# Reading a nanobody interface on a Paracoccus CsbD family protein

The target, a CsbD family protein from Paracoccus: MEWDRVAKNWLKLREDIQDKWSELSDEEIDIVAGNRERLAGKLQEKYGWTREHAEGEVDRFLRMGGTHGPGGGPDD

The starting nanobody: QVQLVETGGGLVQAGGSLRLSCVASGGNAYIAAMGWFRQAPGKERDFVAGILLSLGITYYQDSVKGRFTISRDNAKNTVYLQMNSLKPEDTAVYYCKAHLSDRLRRGVEFEVWGRGTLVTVSS

Computed backbone of the complex, before any changes:
Amino acid sequence: MEWDRVAKNWLKLREDIQDKWSELSDEEIDIVAGNRERLAGKLQEKYGWTREHAEGEVDRFLRMGGTHGPGGGPDD
Amino acid sequence: QVQLVETGGGLVQAGGSLRLSCVASGGNAYIAAMGWFRQAPGKERDFVAGILLSLGITYYQDSVKGRFTISRDNAKNTVYLQMNSLKPEDTAVYYCKAHLSDRLRRGVEFEVWGRGTLVTVSS
Repeated sequence: MEWDRVAKNWLKLREDIQDKWSELSDEEIDIVAGNRERLAGKLQEKYGWTREHAEGEVDRFLRMGGTHGPGGGPDD
Repeated sequence: QVQLVETGGGLVQAGGSLRLSCVASGGNAYIAAMGWFRQAPGKERDFVAGILLSLGITYYQDSVKGRFTISRDNAKNTVYLQMNSLKPEDTAVYYCKAHLSDRLRRGVEFEVWGRGTLVTVSS
């Protein structure tokens, strides 16, 4: 069912974000709502990064699915 | 463990309205989504409406669009189903369902159902 799939995909994305950036609370992840720009801004705020660095980390995360296995390839 | 409690069911005449509530309580789980399903006698349990709690995005079965509205109160971990223009074919046991993740154990995701509340629409 489409609804169940959407709910499960959202849970998976939230878990991946928490695994990557453990300093983000559940509430902070909810505020970003899966939005690339909001996530970058929250990371900038939370980790003290420049906007450029935060955006780079988010783009890398979205491209790689959040984690690297052994022997992960170079980005870009 | 998270428990879901439905309230608001009952007997109503066709054309009437009811408002169902589902309150999630207990446990230390993150609740990402809540929804309503219904099961009429002799039928399979069917999706009615759902909402992603933090996002506010709603989904509806075609047969209830325009008549039913799902809403939320995140401060109370509660969702509502406002049912208007009720028809005898809406008669069913209505179940609340939640999609959760365990706050303490990474990667543990599960679904919880309420016990249901009976809605009877008389013609």

The site is mostly helical. Target W3, V6, A7, W10 and L11 offer nonpolar surface, bordered by acidic D4, E15, D19, D26 and D30 and basic K8 and R14. Every structure here, and every gain, loss or tie, is a computational estimate rather than a measurement.

Mutations are always in the nanobody, and the partners they contact belong to the target. Numbering runs sequentially along each chain, not by an antibody scheme. Each design is built on and compared with the reference, the best so far.

## CDR1 and the target's R14 and D30

Design 1 combines Y30D and R106K. Y30 hydrogen-bonds to target R14 and D30 and touches D26, while R106 in CDR3 pairs with D19. Predicted binding is essentially unchanged, so the reference stays. Lysine preserves the salt bridge. The new aspartate sits near like-charged D26, but a backbone hydrogen bond from nanobody A32 to W10 may compensate.

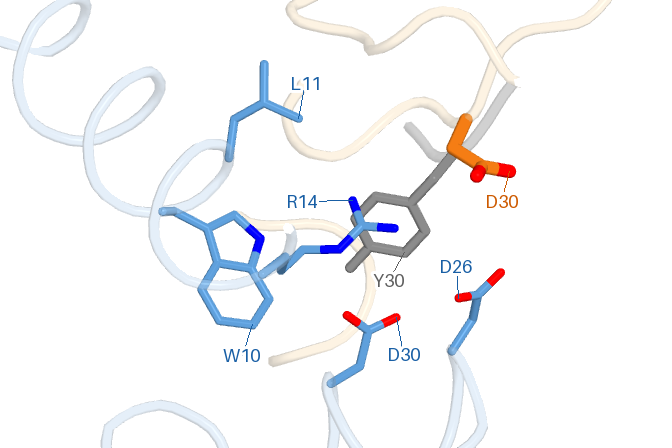
Y30D (old side chain gray, new orange) near target R14, D26 and D30 (blue). In every panel, a dashed line is a polar contact in that particular model; the text goes by what most predictions agree on, which may be fewer bonds.

Design 2 removes the same tyrosine's hydroxyl with Y30F and adds I51M, where I51 grazes W3. Again the prediction is a tie, and neither is kept. Phenylalanine lies against L11, R14 and D30, and M51 bonds to W3 through its backbone, so the hydroxyl looks dispensable here.

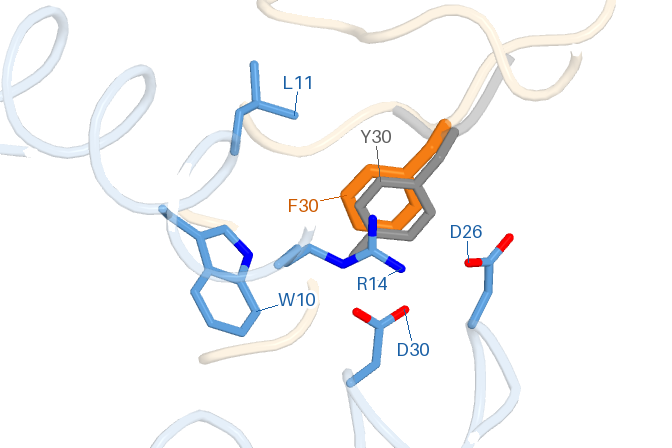
Y30F beside target L11, R14 and D30.

Design 3 has Y30E, A33I, I51M and G107E. Besides the Y30 and I51 contacts, this involves nanobody A33, against W3 and A7, and G107, backbone-bonded to E15. The set is predicted to impair binding and yields no reliable pose. Crowding at 33 or repulsion from E15 could contribute.

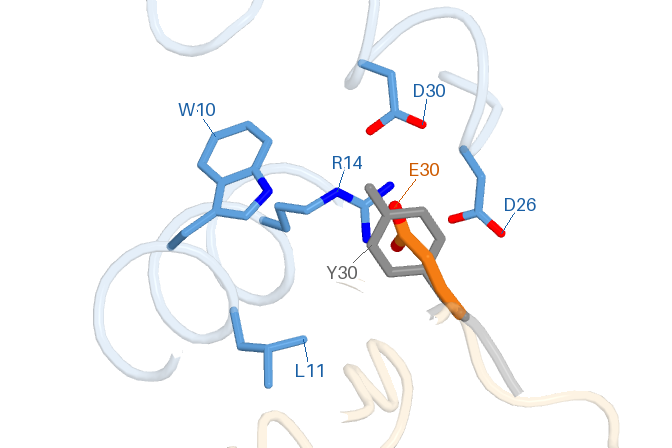
Y30E overlaid on the earlier pose, near target R14, D26 and D30.

## CDR2 and CDR3 along the first helix

Design 4 brings L52I, S54A, H99K and E109V. L52 touches W3 and V6, S54 hydrogen-bonds to D30, H99 hydrogen-bonds to D4, and E109 rests on L11 near like-charged E15. Together they are predicted to improve binding greatly, and this becomes the reference. I52 and A54 both reach W10, K99 forms a salt bridge with D4, and V109 keeps L11 without the repulsion. Better coverage of W10 and better charge matching plausibly outweigh the salt bridges lost by nanobody K97 and E111.

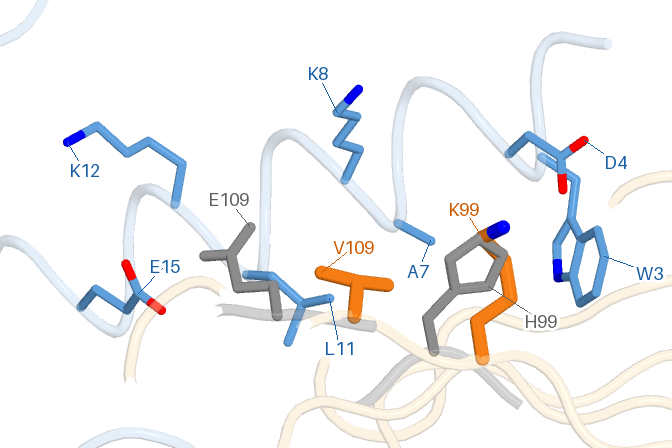
H99K and E109V with target D4, A7, L11 and E15.

Design 5 adds A29G, I57T, L100A and L104P. L100 brushes L11, and the others have no stable partner. These are predicted to improve binding, and all are carried forward. P104 makes a backbone hydrogen bond to R14, while neighboring R105 gains Q18 and the L24 backbone. Proline restricts the backbone and may hold CDR3 in a useful shape, though its contribution is not isolated.

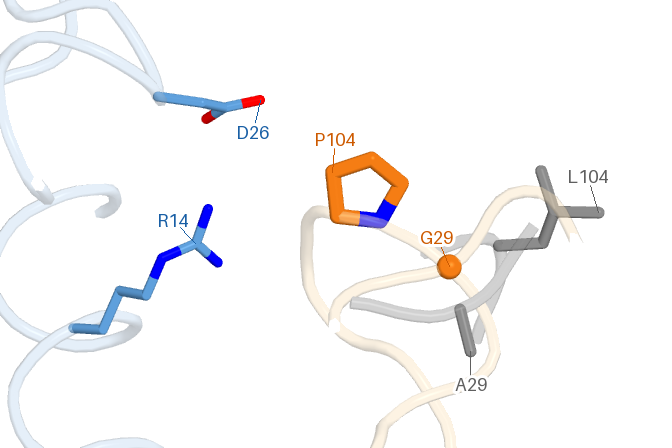
L104P and A29G, with the earlier binder superposed, near target R14 and D26.

Design 6 tries I52L, A54S, K99F and P104S. I52 covers V6, A7 and W10, A54 touches W10 and D30, K99 pairs with D4, and P104 bonds to R14. The result is predicted to impair binding severely. Leucine misses W10, F99 packs broadly but cannot form a salt bridge, and S104 disengages, with R105 losing Q18 and L24. A hydrogen bond from S54 to W10 apparently cannot make up for that.

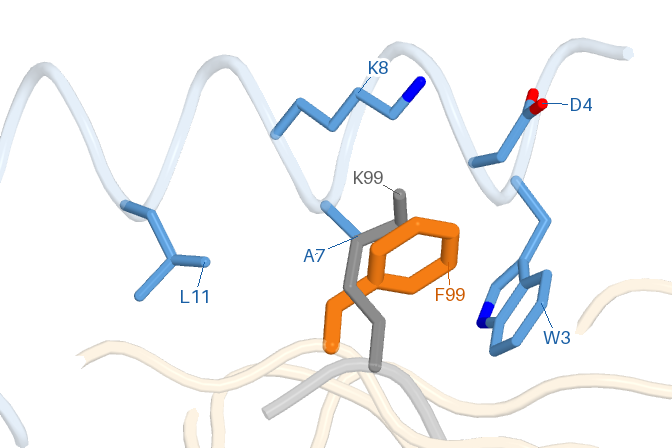
K99F against target W3, D4, A7 and K8.

Design 7 contains M34H, G50S, I52L and R105T. The M34 backbone bonds to W3, G50 skims that residue, I52 reaches W10, and R105 pairs with D26. Predicted binding falls sharply, and the pose is uncertain. Position 34 usually points into a nanobody's core, where histidine may fit poorly, and threonine cannot replace arginine's charge.

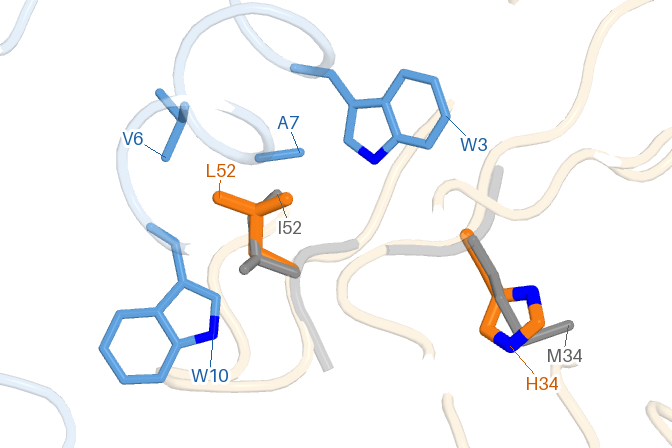
I52L and M34H overlaid on the earlier pose, with target W3, V6, A7 and W10.

In design 8, A32G shortens a residue touching L11, while I52L, K99I and P104L revisit the contacts with W10, D4 and R14. This is predicted to impair binding. G32 hardly reaches L11, L52 retains only A7, and both the D4 salt bridge and the R14 backbone bond disappear. Thinner packing along the helix probably contributes.

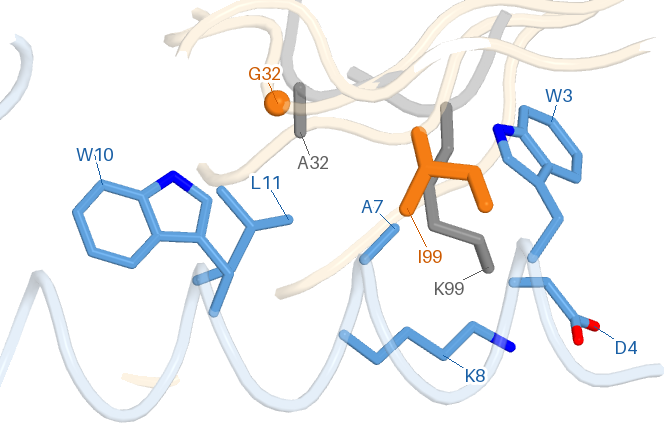
K99I and A32G near target D4, A7 and L11.

## Around W3 and the acidic rim

Design 9 uses G35V, A54Y, Y59N and P104Y. G35 is just within reach of W3, A54 meets W10 and D30, Y59 covers E2, W3 and V6, and P104 bonds to R14. A large loss of binding is predicted, without a dependable pose. Added bulk at 35 or 54, or losing the ring at 59, could be responsible.

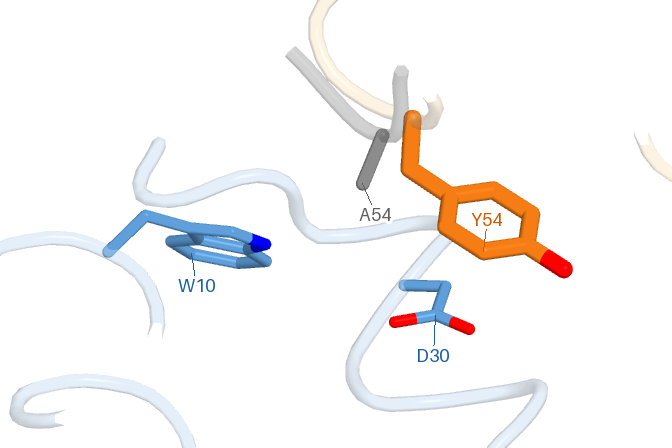
A54Y beside target W10 and D30.

Design 10 pairs G50R, at the edge of W3, with R106F, where arginine touches E15 and bridges to D19. They are predicted to impair binding strongly, and the nanobody cannot be placed with confidence. Arginine may overfill the space by W3, while phenylalanine offers the acids no positive charge.

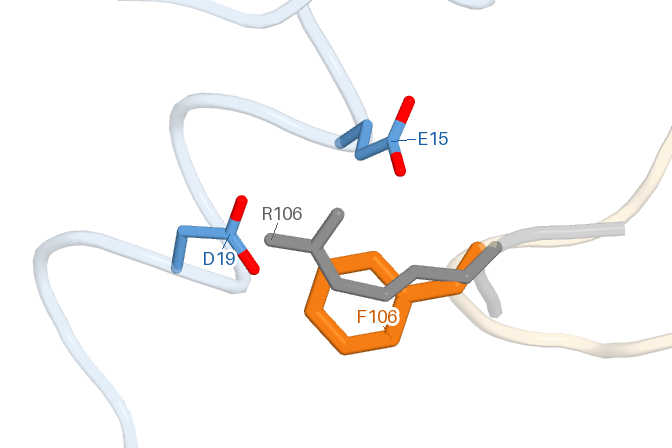
R106F overlaid on the earlier pose, near target E15 and D19.

Design 11 takes I52L, K99F and P104L, at the contacts with W10, D4 and R14, plus L53I at a position with no regular partner. Computed binding is much weaker. As in design 6, L52 misses W10, F99 trades the salt bridge for packing, and R105 loses Q18. The recurrence implicates the shared positions without separating them.

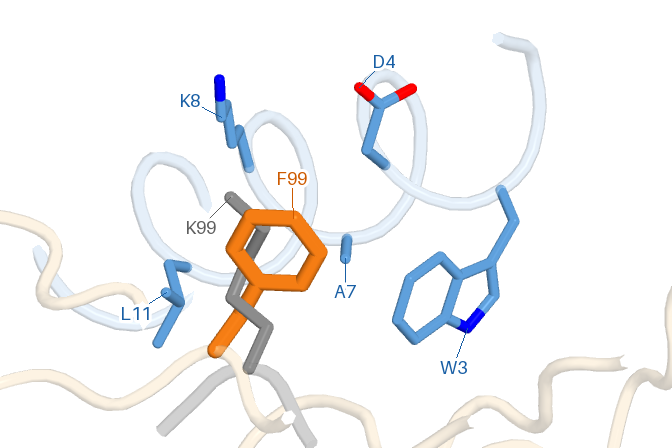
K99F with target W3, D4, A7 and K8.

Design 12 carries G35Y, K99S, R106L and E111L. G35 borders W3, K99 and R106 pair with D4 and D19, and E111 sits near like-charged D4. The combination is predicted to impair binding badly, leaving the pose unresolved. Any relief from removing E111 may be swamped by the lost positive charges and a large ring at 35.

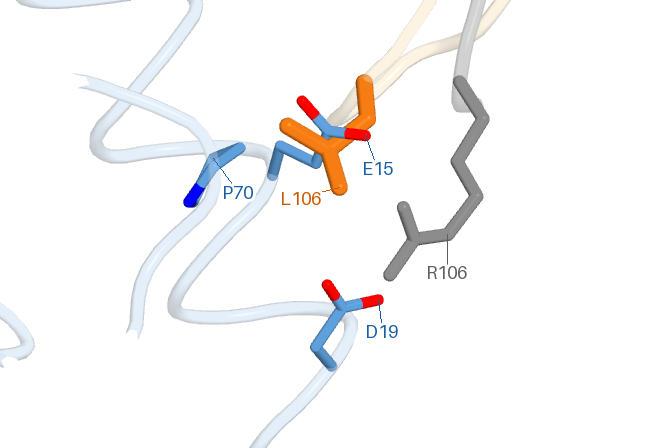
R106L overlaid on the earlier pose, near target E15 and D19.

Design 13 introduces G35L, L55A, K99R and R106Y. The originals meet W3, the W10 and A33 patch, D4 and D19, respectively. Here too a steep drop in binding is predicted, with no trustworthy pose. Arginine conserves the charge at 99, but cannot be judged alongside possible crowding at 35, reduced packing at 55 and lost charge at 106.

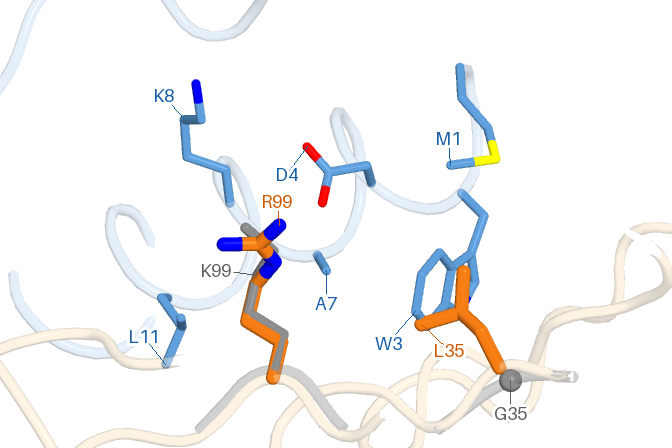
K99R and G35L overlaid on the earlier pose, near target W3, D4 and A7.

Design 14 consists of Y30I and G50T. Y30 now hydrogen-bonds to target W10 and D30, and G50 skims W3. The pair is predicted to impair binding greatly. I30 keeps only L11 and R14. T50 presses against W3, while the backbone bonds from nanobody M34 and I51 to W3 vanish. Since position 30 tolerated change earlier, I suspect threonine nudges W3 out of place.

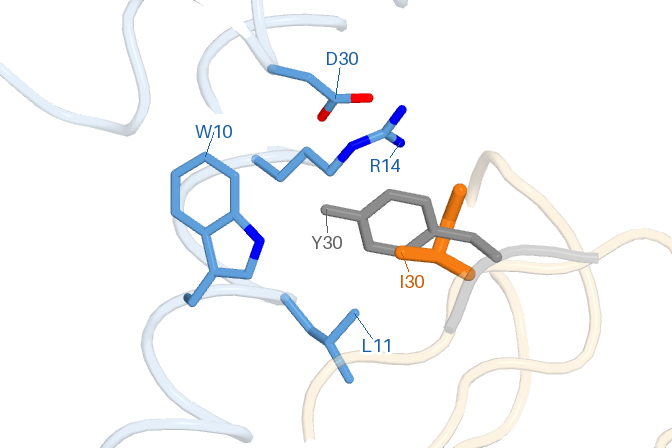
Y30I near target W10, L11, R14 and D30.

Design 15 applies G35D beside W3 and E111D near D4. Predicted binding is far poorer, and no convincing pose emerges. E111D retains the existing charge, so the likelier cause is a carboxylate forced into the nonpolar space around W3.

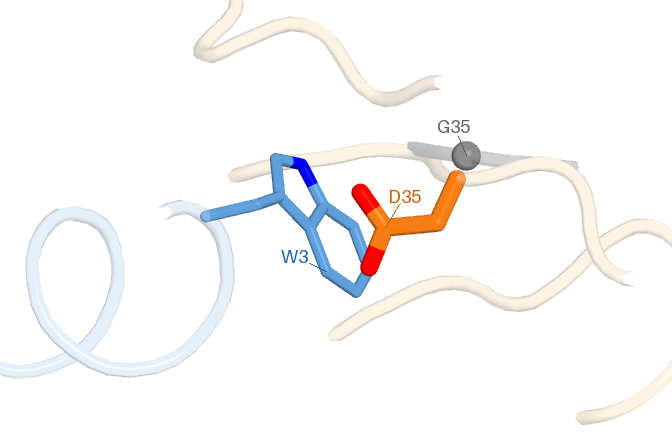
G35D overlaid on the earlier pose, beside target W3.

## Behind the loops and beside W10

Design 16 makes M34I and F110Y. M34 contacts W3 through its backbone, and F110 has no consistent partner. The pair is predicted to improve binding and becomes the reference. I34 keeps the backbone bond and Y110 stays off the target, so the contacts do not explain the gain. Better internal support for the loops is one possibility.

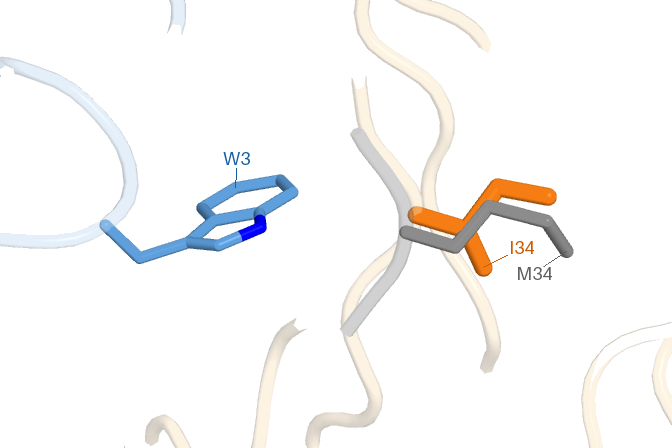
M34I next to target W3.

Design 17 has I51V, I52L, L55F and R105K. I51 is backbone-bonded to W3, I52 and L55 share W10, and R105 engages Q18, L24 and D26. These are predicted to impair binding markedly. V51 and F55 keep their predecessors' partners, but L52 again misses W10 and K105 retains only Q18. Lysine probably lacks the reach and hydrogen-bonding capacity that arginine uses here.

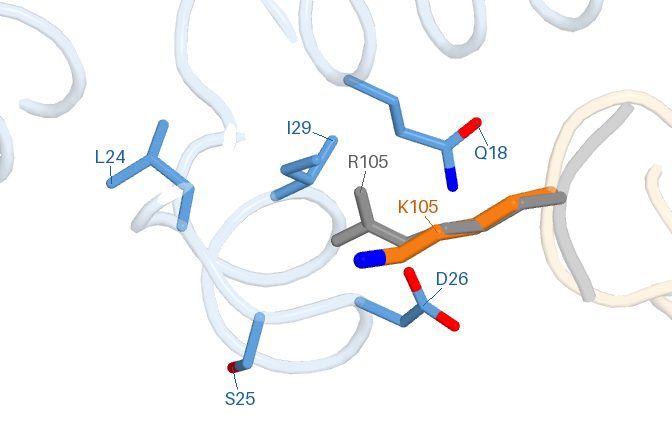
R105K near target Q18, L24 and D26.

Design 18 joins A32R, at the contact with L11, to L55M, at target W10 and A33. The computed loss of binding is large and the pose doubtful. A long, charged arginine may not fit against L11, and flexible methionine may fill leucine's place less well.

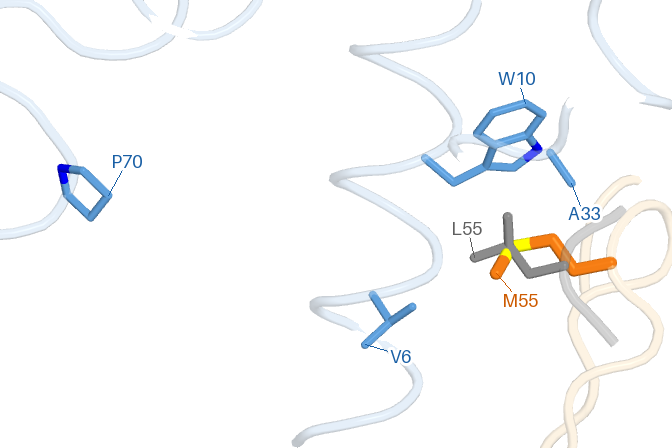
L55M near target V6, W10 and A33.

Design 19 combines G50R, I52M, L55I and R105S, altering the edge of W3, the packing on W10 and the salt bridge to D26. It is predicted to impair binding heavily, with no settled pose. Crowding at 50 and the loss of arginine at 105 are plausible causes.

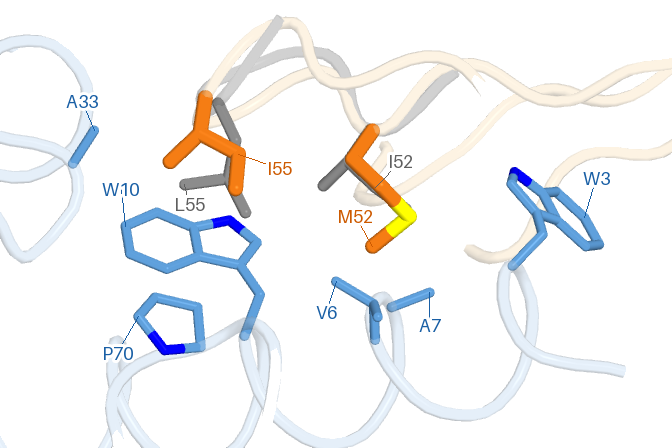
L55I and I52M overlaid on the earlier pose, near target V6, W10 and A33.

## What the predictions favor

Design 16 is the best overall, with a confidently modelled interface and far better predicted binding than the start. It carries A29G, M34I, L52I, S54A, I57T, H99K, L100A, L104P, E109V and F110Y.

Its sequence: QVQLVETGGGLVQAGGSLRLSCVASGGNGYIAAIGWFRQAPGKERDFVAGIILALGTTYYQDSVKGRFTISRDNAKNTVYLQMNSLKPEDTAVYYCKAKASDRPRRGVVYEVWGRGTLVTVSS

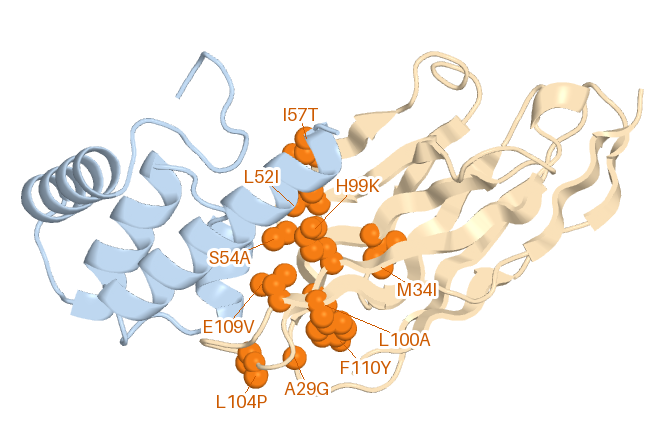
The final complex, target pale blue and nanobody pale orange, with changed side chains as orange spheres.

Because mutations came in groups, individual preferences are inferences. The predictions favor enclosing target W3 with nanobody F37, F47 and Y59, with backbone hydrogen bonds from positions 34 and 51. Glycines at 35 and 50 appear to leave the necessary room: every design with a side chain at either is predicted to bind far worse.

For target W10, they favor nonpolar I52, A54 and L55, with Y30 adding a hydrogen bond. Leucine at 52 repeatedly misses that ring. Target L11 suits compact, uncharged A32 and V109.

At the rim, they favor P104 backbone-bonded to R14 and Q18, R105 facing D26, and a positive residue at 106 facing D19. Lysine is preferred at 99, although in the final model it rests on A7 and L11 without a steady D4 salt bridge. The things to avoid are crowding W3, uncovering W10 and stripping CDR3 of the positive charges that face the target's acids.